# Side-chain changes in an antibody Fv directed at LpqH

The target is the mycobacterial lipoprotein LpqH.

Target sequence: MHSRLVAGAAALWVAGGVAGCSDPATAARPAGALPAGTAEISIGGATQGKTNAVNCSTTASLTAINTGDENSGTTSSIDSADGLAVQFTEIRNVGGFTGSYWADLGPAAEVEMTGGTYLMTGSATGFKADNPSARTTETFSIRVTC

Starting Fv, numbered sequentially along each chain: VH: QVQLQESGPGLVKPSETLSLTCTVSGFSSSSDHRHWVRQAPGKGLEWLGVIYPDGSTFYNTPFTSRLTISVDTSKNQFSLKLSSVTAADTAVYYCARTYRLLIHHWGQGTLVTVSS VL: EIVLTQSPDFQSVTPKEKVTITCRASQSIEDFLHWYQQKPDQSPKLLIKHATYLDSGIPSRFSGSGSGTDFTLTINSLEAEDAATYYCQQDLIQPYTFGQGTKLEIK

Modelled complex:
């Protein structure tokens, strides 16, 4: 109810808005930012699309981020005590890849936050579902807004 | 504090089935990969196979027709059965599990002798 | 199957000496090479992960190097407790394989 009338009349952002004949104007987000509760994952440079299955929790300096579900998704831990750092990332059957990144076992993954969106990039070691007997290393990119 | 302990008969007759159980205690995740490795007296380590959390397995080539690895999650146990044994199967048998994708925690090992 | 060949098979060493053990793979295994220590009548113990990373609690006198097909385990200043058999192991491609072992004894 509010959205339709507000959107039509609330083309308030038409002065700064861009979508003329589409849905009501939406506030522009910084480049790379995602709506709250969404994530976008890439494995080996191939995007796996976006998901609304996002759960985040913070205890002290640690933020746990889950995307997807137990069968297909990711779990990451970010430590903010001394700048942002990824402690680990588990990848469960995303794009057919299952693997993990651990801060103490290779080149550090990178993490930055822009407009409330985390961007984690790095490499994970694991295996592909169609060839589970051979290990592989895949790059990953996880963009997520809690 | 994860501990693994092998159990089973120490003596098996030729042509029979060797059967061992590995009991896992302390912290353990059902997502761990579970392995069997053996070592003939005075010889090196030989990887036998693995069972994954989804129940699928991979067996080393010489053992594909004789080896069965299985898991009992309700008892936090996994087992090895090796059929049609000969004296060449005399060895210390180790169970092990992965941690961070590497074989990391090992049982103490149990000697199985195949003899008439 | 990937064959790992260690050298030497056996070495008698004096405490405080530097000891070098090599492992050669029959094909590239990248850095999927791990080192284990096995003392008499004990199970293997993980020493070095992914060719170069010490496992937690392993003394700094141990180090590993290499990638691809040629790998080295070094004990910089040998101690008596390091008398053991050392195995390299690859987990790039199943079946996983071990080297034949290198036994170190103290003179």
């Amino acid at each position: 109810m509010h959205s339709r009338l507000v959107a039509g009349a609330a083309a308030l952002w038409v002065a700064g808005g861009v979508a003329g004949c589409s849905d009501p104007a939406t506030a522009a987000r910084p480049a790379g930012a995602l709506p709250a509760g969404t994530a976008e994952i890439s494995i080996g440079g191939a995007t796996q699309g976006k998901t609304n299955a996002v759960n985040c929790s913070t205890t002290a300096s640690l933020t746990a981020i889950n995307t997807g579900d137990e069968n297909s998704g990711t779990t990451s831990s970010i430590d903010s005590a001394d700048g942002l750092a990824v402690q680990f990332t588990e990848i469960r059957n995303v794009g057919g890849f299952t693997g993990s990144y651990w801060a103490d076992l290779g080149p550090a993954a990178e993490v930055e936050m822009t407009g409330g969106t985390y961007l984690m990039t790095g490499s994970a070691t694991g295996f592909k579902a169609d060839n589970p007997s051979a290990r592989t290393t895949e790059t990953f990119s996880i963009r997520v807004t809690c | 504090q994860v501990q693994l302990q092998e159990s089973g008969p120490g003596l098996v007759k030729p042509s029979e089935t060797l059967s061992l159980t590995c009991t896992v205690s302390g912290f353990s995740s059902s997502s761990d990969h579970r392995h069997w490795v053996r070592q003939a007296p005075g010889k090196g380590l030989e990887w036998l196979g693995v069972i994954y959390p989804d129940g699928s397995t991979f067996y080393n080539t010489p053992f594909t027709s004789r080896l069965t690895i299985s898991v009992d999650t309700s008892k936090n146990q996994f087992s090895l059965k090796l059929s049609s044994v000969t004296a060449a199967d005399t060895a210390v048998y180790y169970c092990a599990r992965t941690y961070r994708l590497l074989i990391h925690h090992w049982g103490q090992g149990t000697l199985v002798t195949v003899s008439s | 199957e990937i064959v790992l060949t260690q050298s030497p098979d056996f070495q008698s060493v004096t405490p405080k000496e530097k000891v070098t053990i090599t492992c050669r793979a029959s094909q590239s295994i990248e850095d999927f090479l791990h080192w284990y220590q096995q003392k008499p009548d004990q199970s293997p113990k993980l020493l070095i992960k992914h060719a170069t990373y010490l496992d937690s609690g392993i003394p700094s006198r141990f180090s590993g190097s290499g990638s691809g097909t040629d790998f080295t385990l070094t004990i910089n200043s040998l101690e008596a407790e390091d008398a053991a058999t050392y195995y390299c192991q690859q987990d790039l491609i199943q079946p996983y394989t071990f080297g034949q072992g290198t036994k170190l004894e103290i003179k």

All structures and binding effects described here come from computation rather than measurement.

1. The first variant makes the change VH F58L in the starting Fv, which is the initial template. In CDR-H2, VH Phe58 rests against target Ser133. With F58L, the Fv is predicted to bind more loosely, and the template is kept. The variant cannot be placed reliably on the target, so its contacts offer no explanation.

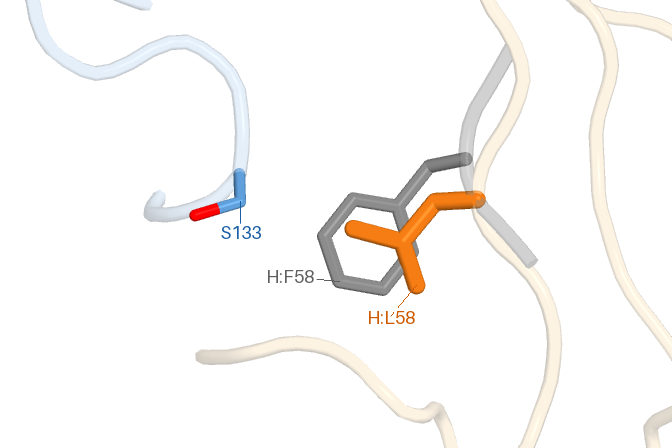
VH F58L beside target Ser133, with the old side chain in gray, the new one in orange and the target in blue. Here and below, any dashes link polar atoms that lie close in one sampled model; the text follows the consensus of the predictions, so the two can differ.

2. VH S31I replaces a CDR-H1 serine that has no steady contact with the target. Should this change be made, recognition is expected to improve, and the variant becomes the template. The isoleucine lies against target Glu90, Arg92 and Thr98, probably because its branched hydrocarbon can cover the nonpolar parts of these strand residues. VH Tyr52 also gains contact with target Phe127 and Pro132, including a hydrogen bond to the proline's backbone. Meanwhile, VL Tyr53 and VL Leu92 lose their packing against target Gly106 and Arg135, respectively.

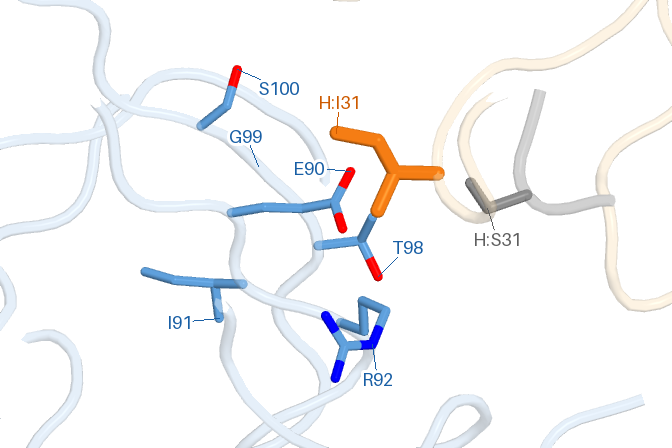
VH S31I near target Glu90, Arg92 and Thr98, with the old binder superimposed on the new pose.

3. VH L101E alters a CDR-H3 leucine that sits against target Gly99 and hydrogen-bonds through its backbone to target Arg135. Once glutamate is in place, the Fv is predicted to bind far more loosely, so leucine stays. No dependable bound structure emerges. Despite the nearby arginine, the site may be too enclosed to accept a carboxylate, which is costly to strip of water.

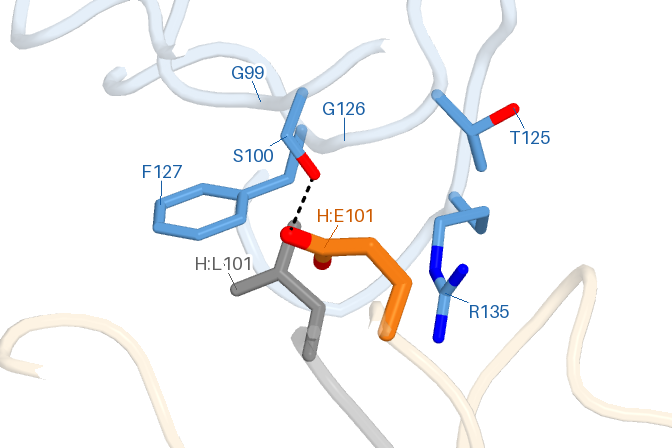
VH L101E among target Gly99, Phe127 and Arg135.

4. VL L92N concerns a CDR-L3 leucine whose backbone hydrogen-bonds to that of target Arg135. The computed effect is a looser hold, and the template is unchanged. Asparagine preserves the backbone bond, while VH Tyr52 loses its packing against target Phe127 and Pro132. That loss may contribute, but the local contacts do not explain how it arises.

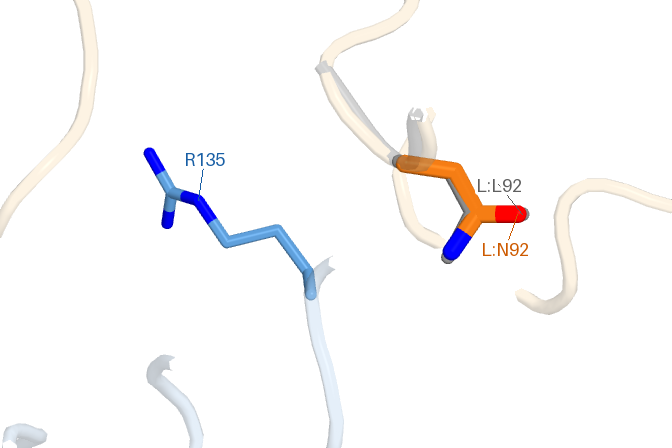
VL L92N beside target Arg135.

5. VH D54F/L101Y introduces two aromatic rings. VH Asp54, in CDR-H2, has no stable target partner, whereas VH Leu101 meets target Gly99 and Arg135. The variant is predicted to lose much of its affinity and is set aside. Neither ring can be positioned with confidence. Tyrosine may be too bulky or polar for the leucine's site, consistent with the sensitivity seen in L101E, although D54F could also be responsible.

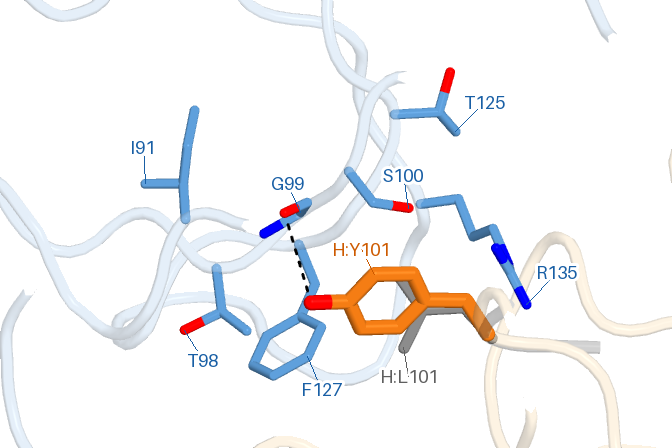
VH L101Y with target Thr98, Gly99, Phe127 and Arg135.

6. VH R100N shortens a CDR-H3 residue that leans on target Trp102 and forms a salt bridge with target Asp104. For this change, modelled binding is far looser, and the template keeps arginine. The bound arrangement is uncertain. Asparagine gives up both charge and reach, and this variant alone cannot show which matters more.

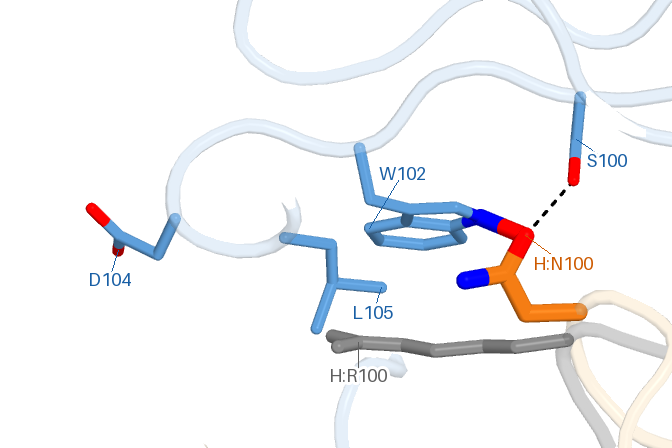
VH R100N near target Trp102, Asp104 and Leu105.

7. VH H33L replaces a CDR-H1 histidine that only grazes target Phe127 and Arg135. Should leucine take its place, recognition is predicted to improve greatly, and the change is carried forward. The leucine settles against target Phe127. A nonpolar side chain probably suits this aromatic ring better than the polar imidazole does.

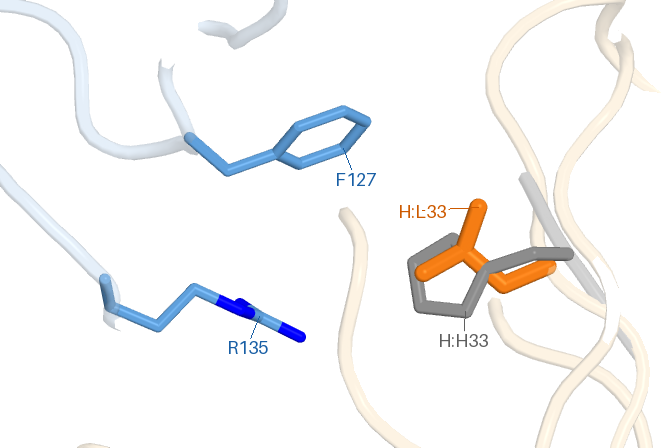
VH H33L beside target Phe127 and Arg135.

8. In VH R100Q/VL T52S, the outgoing arginine contacts target Trp102 and Asp104, while the CDR-L2 threonine has no lasting contact. Once both changes are made, the Fv is expected to bind more tightly, and both enter the template. Glutamine hydrogen-bonds to target Asp104 and packs against target Trp102 and Leu105, whereas the serine finds no steady partner. Nearby, VH Tyr99 meets target Trp102, VL His50 meets target Leu105, and framework VL Lys49 forms a salt bridge with target Asp104. A positive charge at VH position 100 thus appears dispensable in this template, and glutamine may supply reach that asparagine lacks. The gain nevertheless belongs to the pair, since neither change is tested alone.

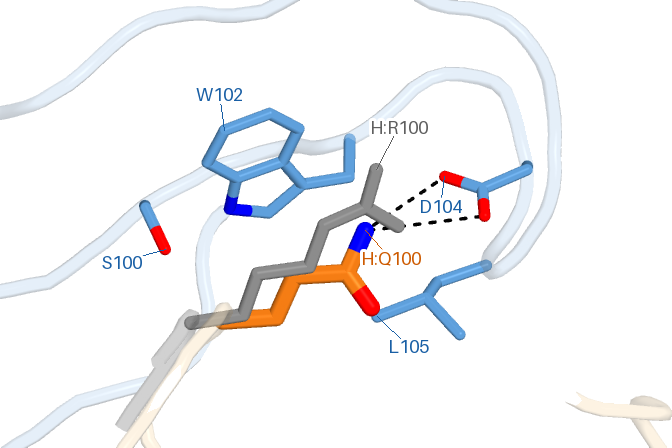
VH R100Q near target Trp102, Asp104 and Leu105.

9. VH S29D replaces a CDR-H1 serine that hydrogen-bonds to target Glu90. The predicted hold is neither appreciably tighter nor looser, so serine remains. Aspartate touches target Trp102 but brings a like charge close to Glu90. VH Ser30 gains hydrogen bonds to target Glu90 and Arg92, while VH Ile31 loses its packing against that arginine. These gains and costs plausibly cancel.

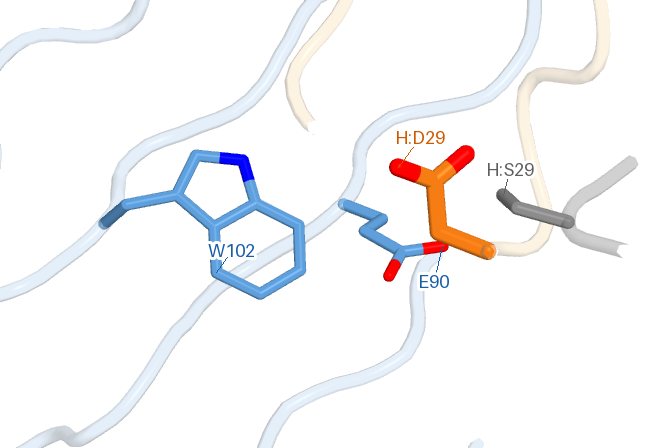
VH S29D with target Glu90 and Trp102.

10. VH S30Y/VL L92H alters a CDR-H1 serine that merely brushes target Glu90 and Arg92, together with the leucine whose backbone pairs with target Arg135. The variant is expected to keep roughly the template's affinity and is not adopted. Tyrosine lies against target Thr75, Glu90 and Arg92, with a backbone hydrogen bond to Glu90, and histidine retains the bond to Arg135. VH Ile31 again loses its packing against target Arg92, so the tyrosine may partly trade one contact for another. The two changes could also offset each other.

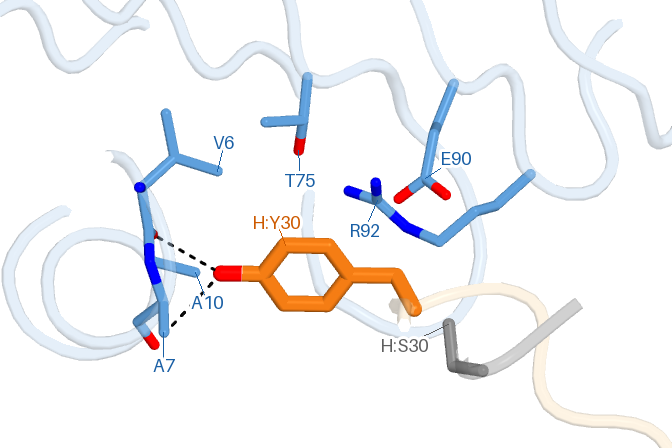
VH S30Y near target Thr75, Glu90 and Arg92.

11. VH Q100P/VL Y96L replaces the glutamine that contacts target Trp102, Asp104 and Leu105, and a CDR-L3 tyrosine that hydrogen-bonds to target Arg135. With this pair, predicted binding is far looser, and the template stands. Proline retains only the Trp102 contact, and leucine has no steady partner. VL His50 also parts from target Leu105, and VL Asp91 loses its salt bridge with target Arg135. Neither new side chain can form a hydrogen bond, which probably weakens both sites, though their shares cannot be separated.

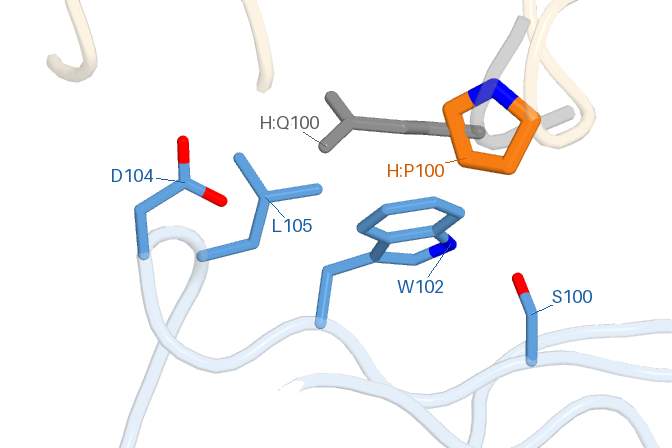
VH Q100P near target Trp102, Asp104 and Leu105.

12. VH I31S restores the starting serine where isoleucine now covers target Glu90, Arg92, Thr98 and Gly99. Should this reversal be made, recognition is predicted to deteriorate, so isoleucine is retained. Serine makes no persistent contact, supporting the inference that the larger side chain contributes by packing against these strands.

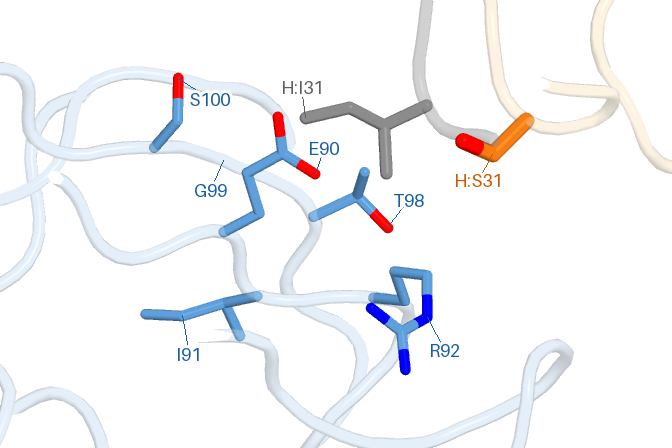
VH I31S with target Glu90, Arg92, Thr98 and Gly99.

13. VH F58N revisits the phenylalanine resting against target Ser133. Once asparagine is substituted, the Fv is expected to bind much as before, and the template is left alone. Asparagine only skims the serine, so the ring appears unnecessary here. The contacts do not explain why leucine fares worse in the first variant, and either polarity or the different template could matter.

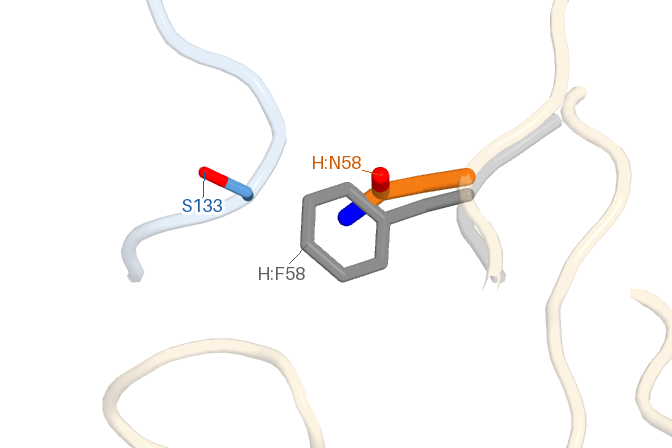
VH F58N beside target Ser133.

14. VH I31A trims the side chain covering target Glu90, Arg92, Thr98 and Gly99 to a methyl group. The computed effect is a looser hold, and isoleucine again stays. Alanine has no steady contact, the Fv shifts on the target, and VH Ser29 loses its hydrogen bond to target Glu90. Taken with the serine result, this suggests that the position needs bulk and that nonpolar character alone is insufficient.

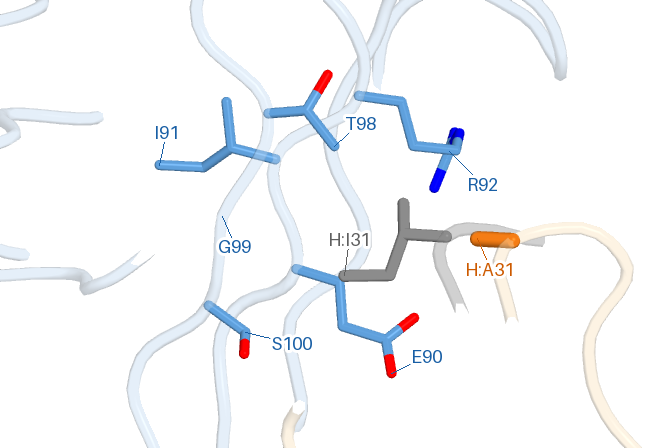
VH I31A with target Glu90, Arg92, Thr98 and Gly99.

The best design overall is the eighth variant, which carries VH S31I/H33L/R100Q and VL T52S. It is predicted to bind far better than the starting Fv, and its interface is modelled with confidence.

Final Fv: VH: QVQLQESGPGLVKPSETLSLTCTVSGFSSSIDLRHWVRQAPGKGLEWLGVIYPDGSTFYNTPFTSRLTISVDTSKNQFSLKLSSVTAADTAVYYCARTYQLLIHHWGQGTLVTVSS VL: EIVLTQSPDFQSVTPKEKVTITCRASQSIEDFLHWYQQKPDQSPKLLIKHASYLDSGIPSRFSGSGSGTDFTLTINSLEAEDAATYYCQQDLIQPYTFGQGTKLEIK

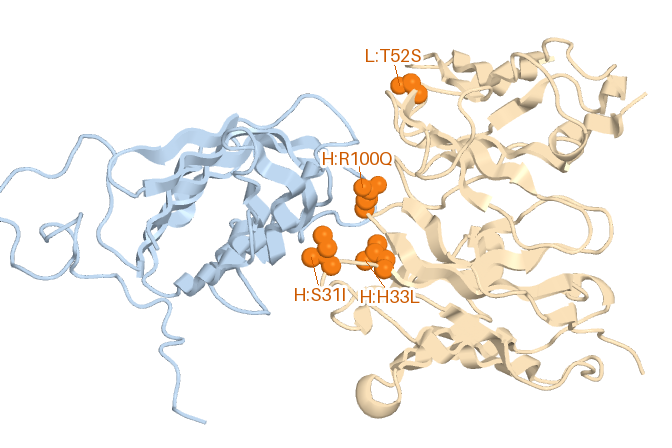
The whole final complex, with LpqH in pale blue, the Fv in pale orange and the side chains that differ from the start as orange spheres.

Against LpqH, the predictions favor substantial aliphatic side chains at three positions: VH Ile31 across the target strands bearing Glu90, Arg92 and Thr98, VH Leu33 against target Phe127, and VH Leu101 against target Gly99. At VH position 100, they appear to favor a polar side chain long enough to lie against target Trp102 and bond to Asp104. In the best design this is glutamine, with VL Lys49 supplying the salt bridge. That design also holds target Arg135 through the charge of VL Asp91, the rings or hydroxyl of VL Phe32 and VL Tyr96, and the backbones of VH Leu101 and VL Leu92, while VH Tyr52 and VL Gln94 engage target Pro132 and Ser133, respectively.

The predictions disfavor small residues at VH 31, glutamate at VH 101, asparagine at VH 100 or VL 92 and, in the starting Fv, leucine at VH 58. They also weigh strongly against the pairs VH D54F/L101Y and VH Q100P/VL Y96L. Variants that add contacts at VH 29 or VH 30 bring no clear predicted gain, so the favored course is to preserve the aliphatic packing and the polar bonds to target Asp104 and Arg135.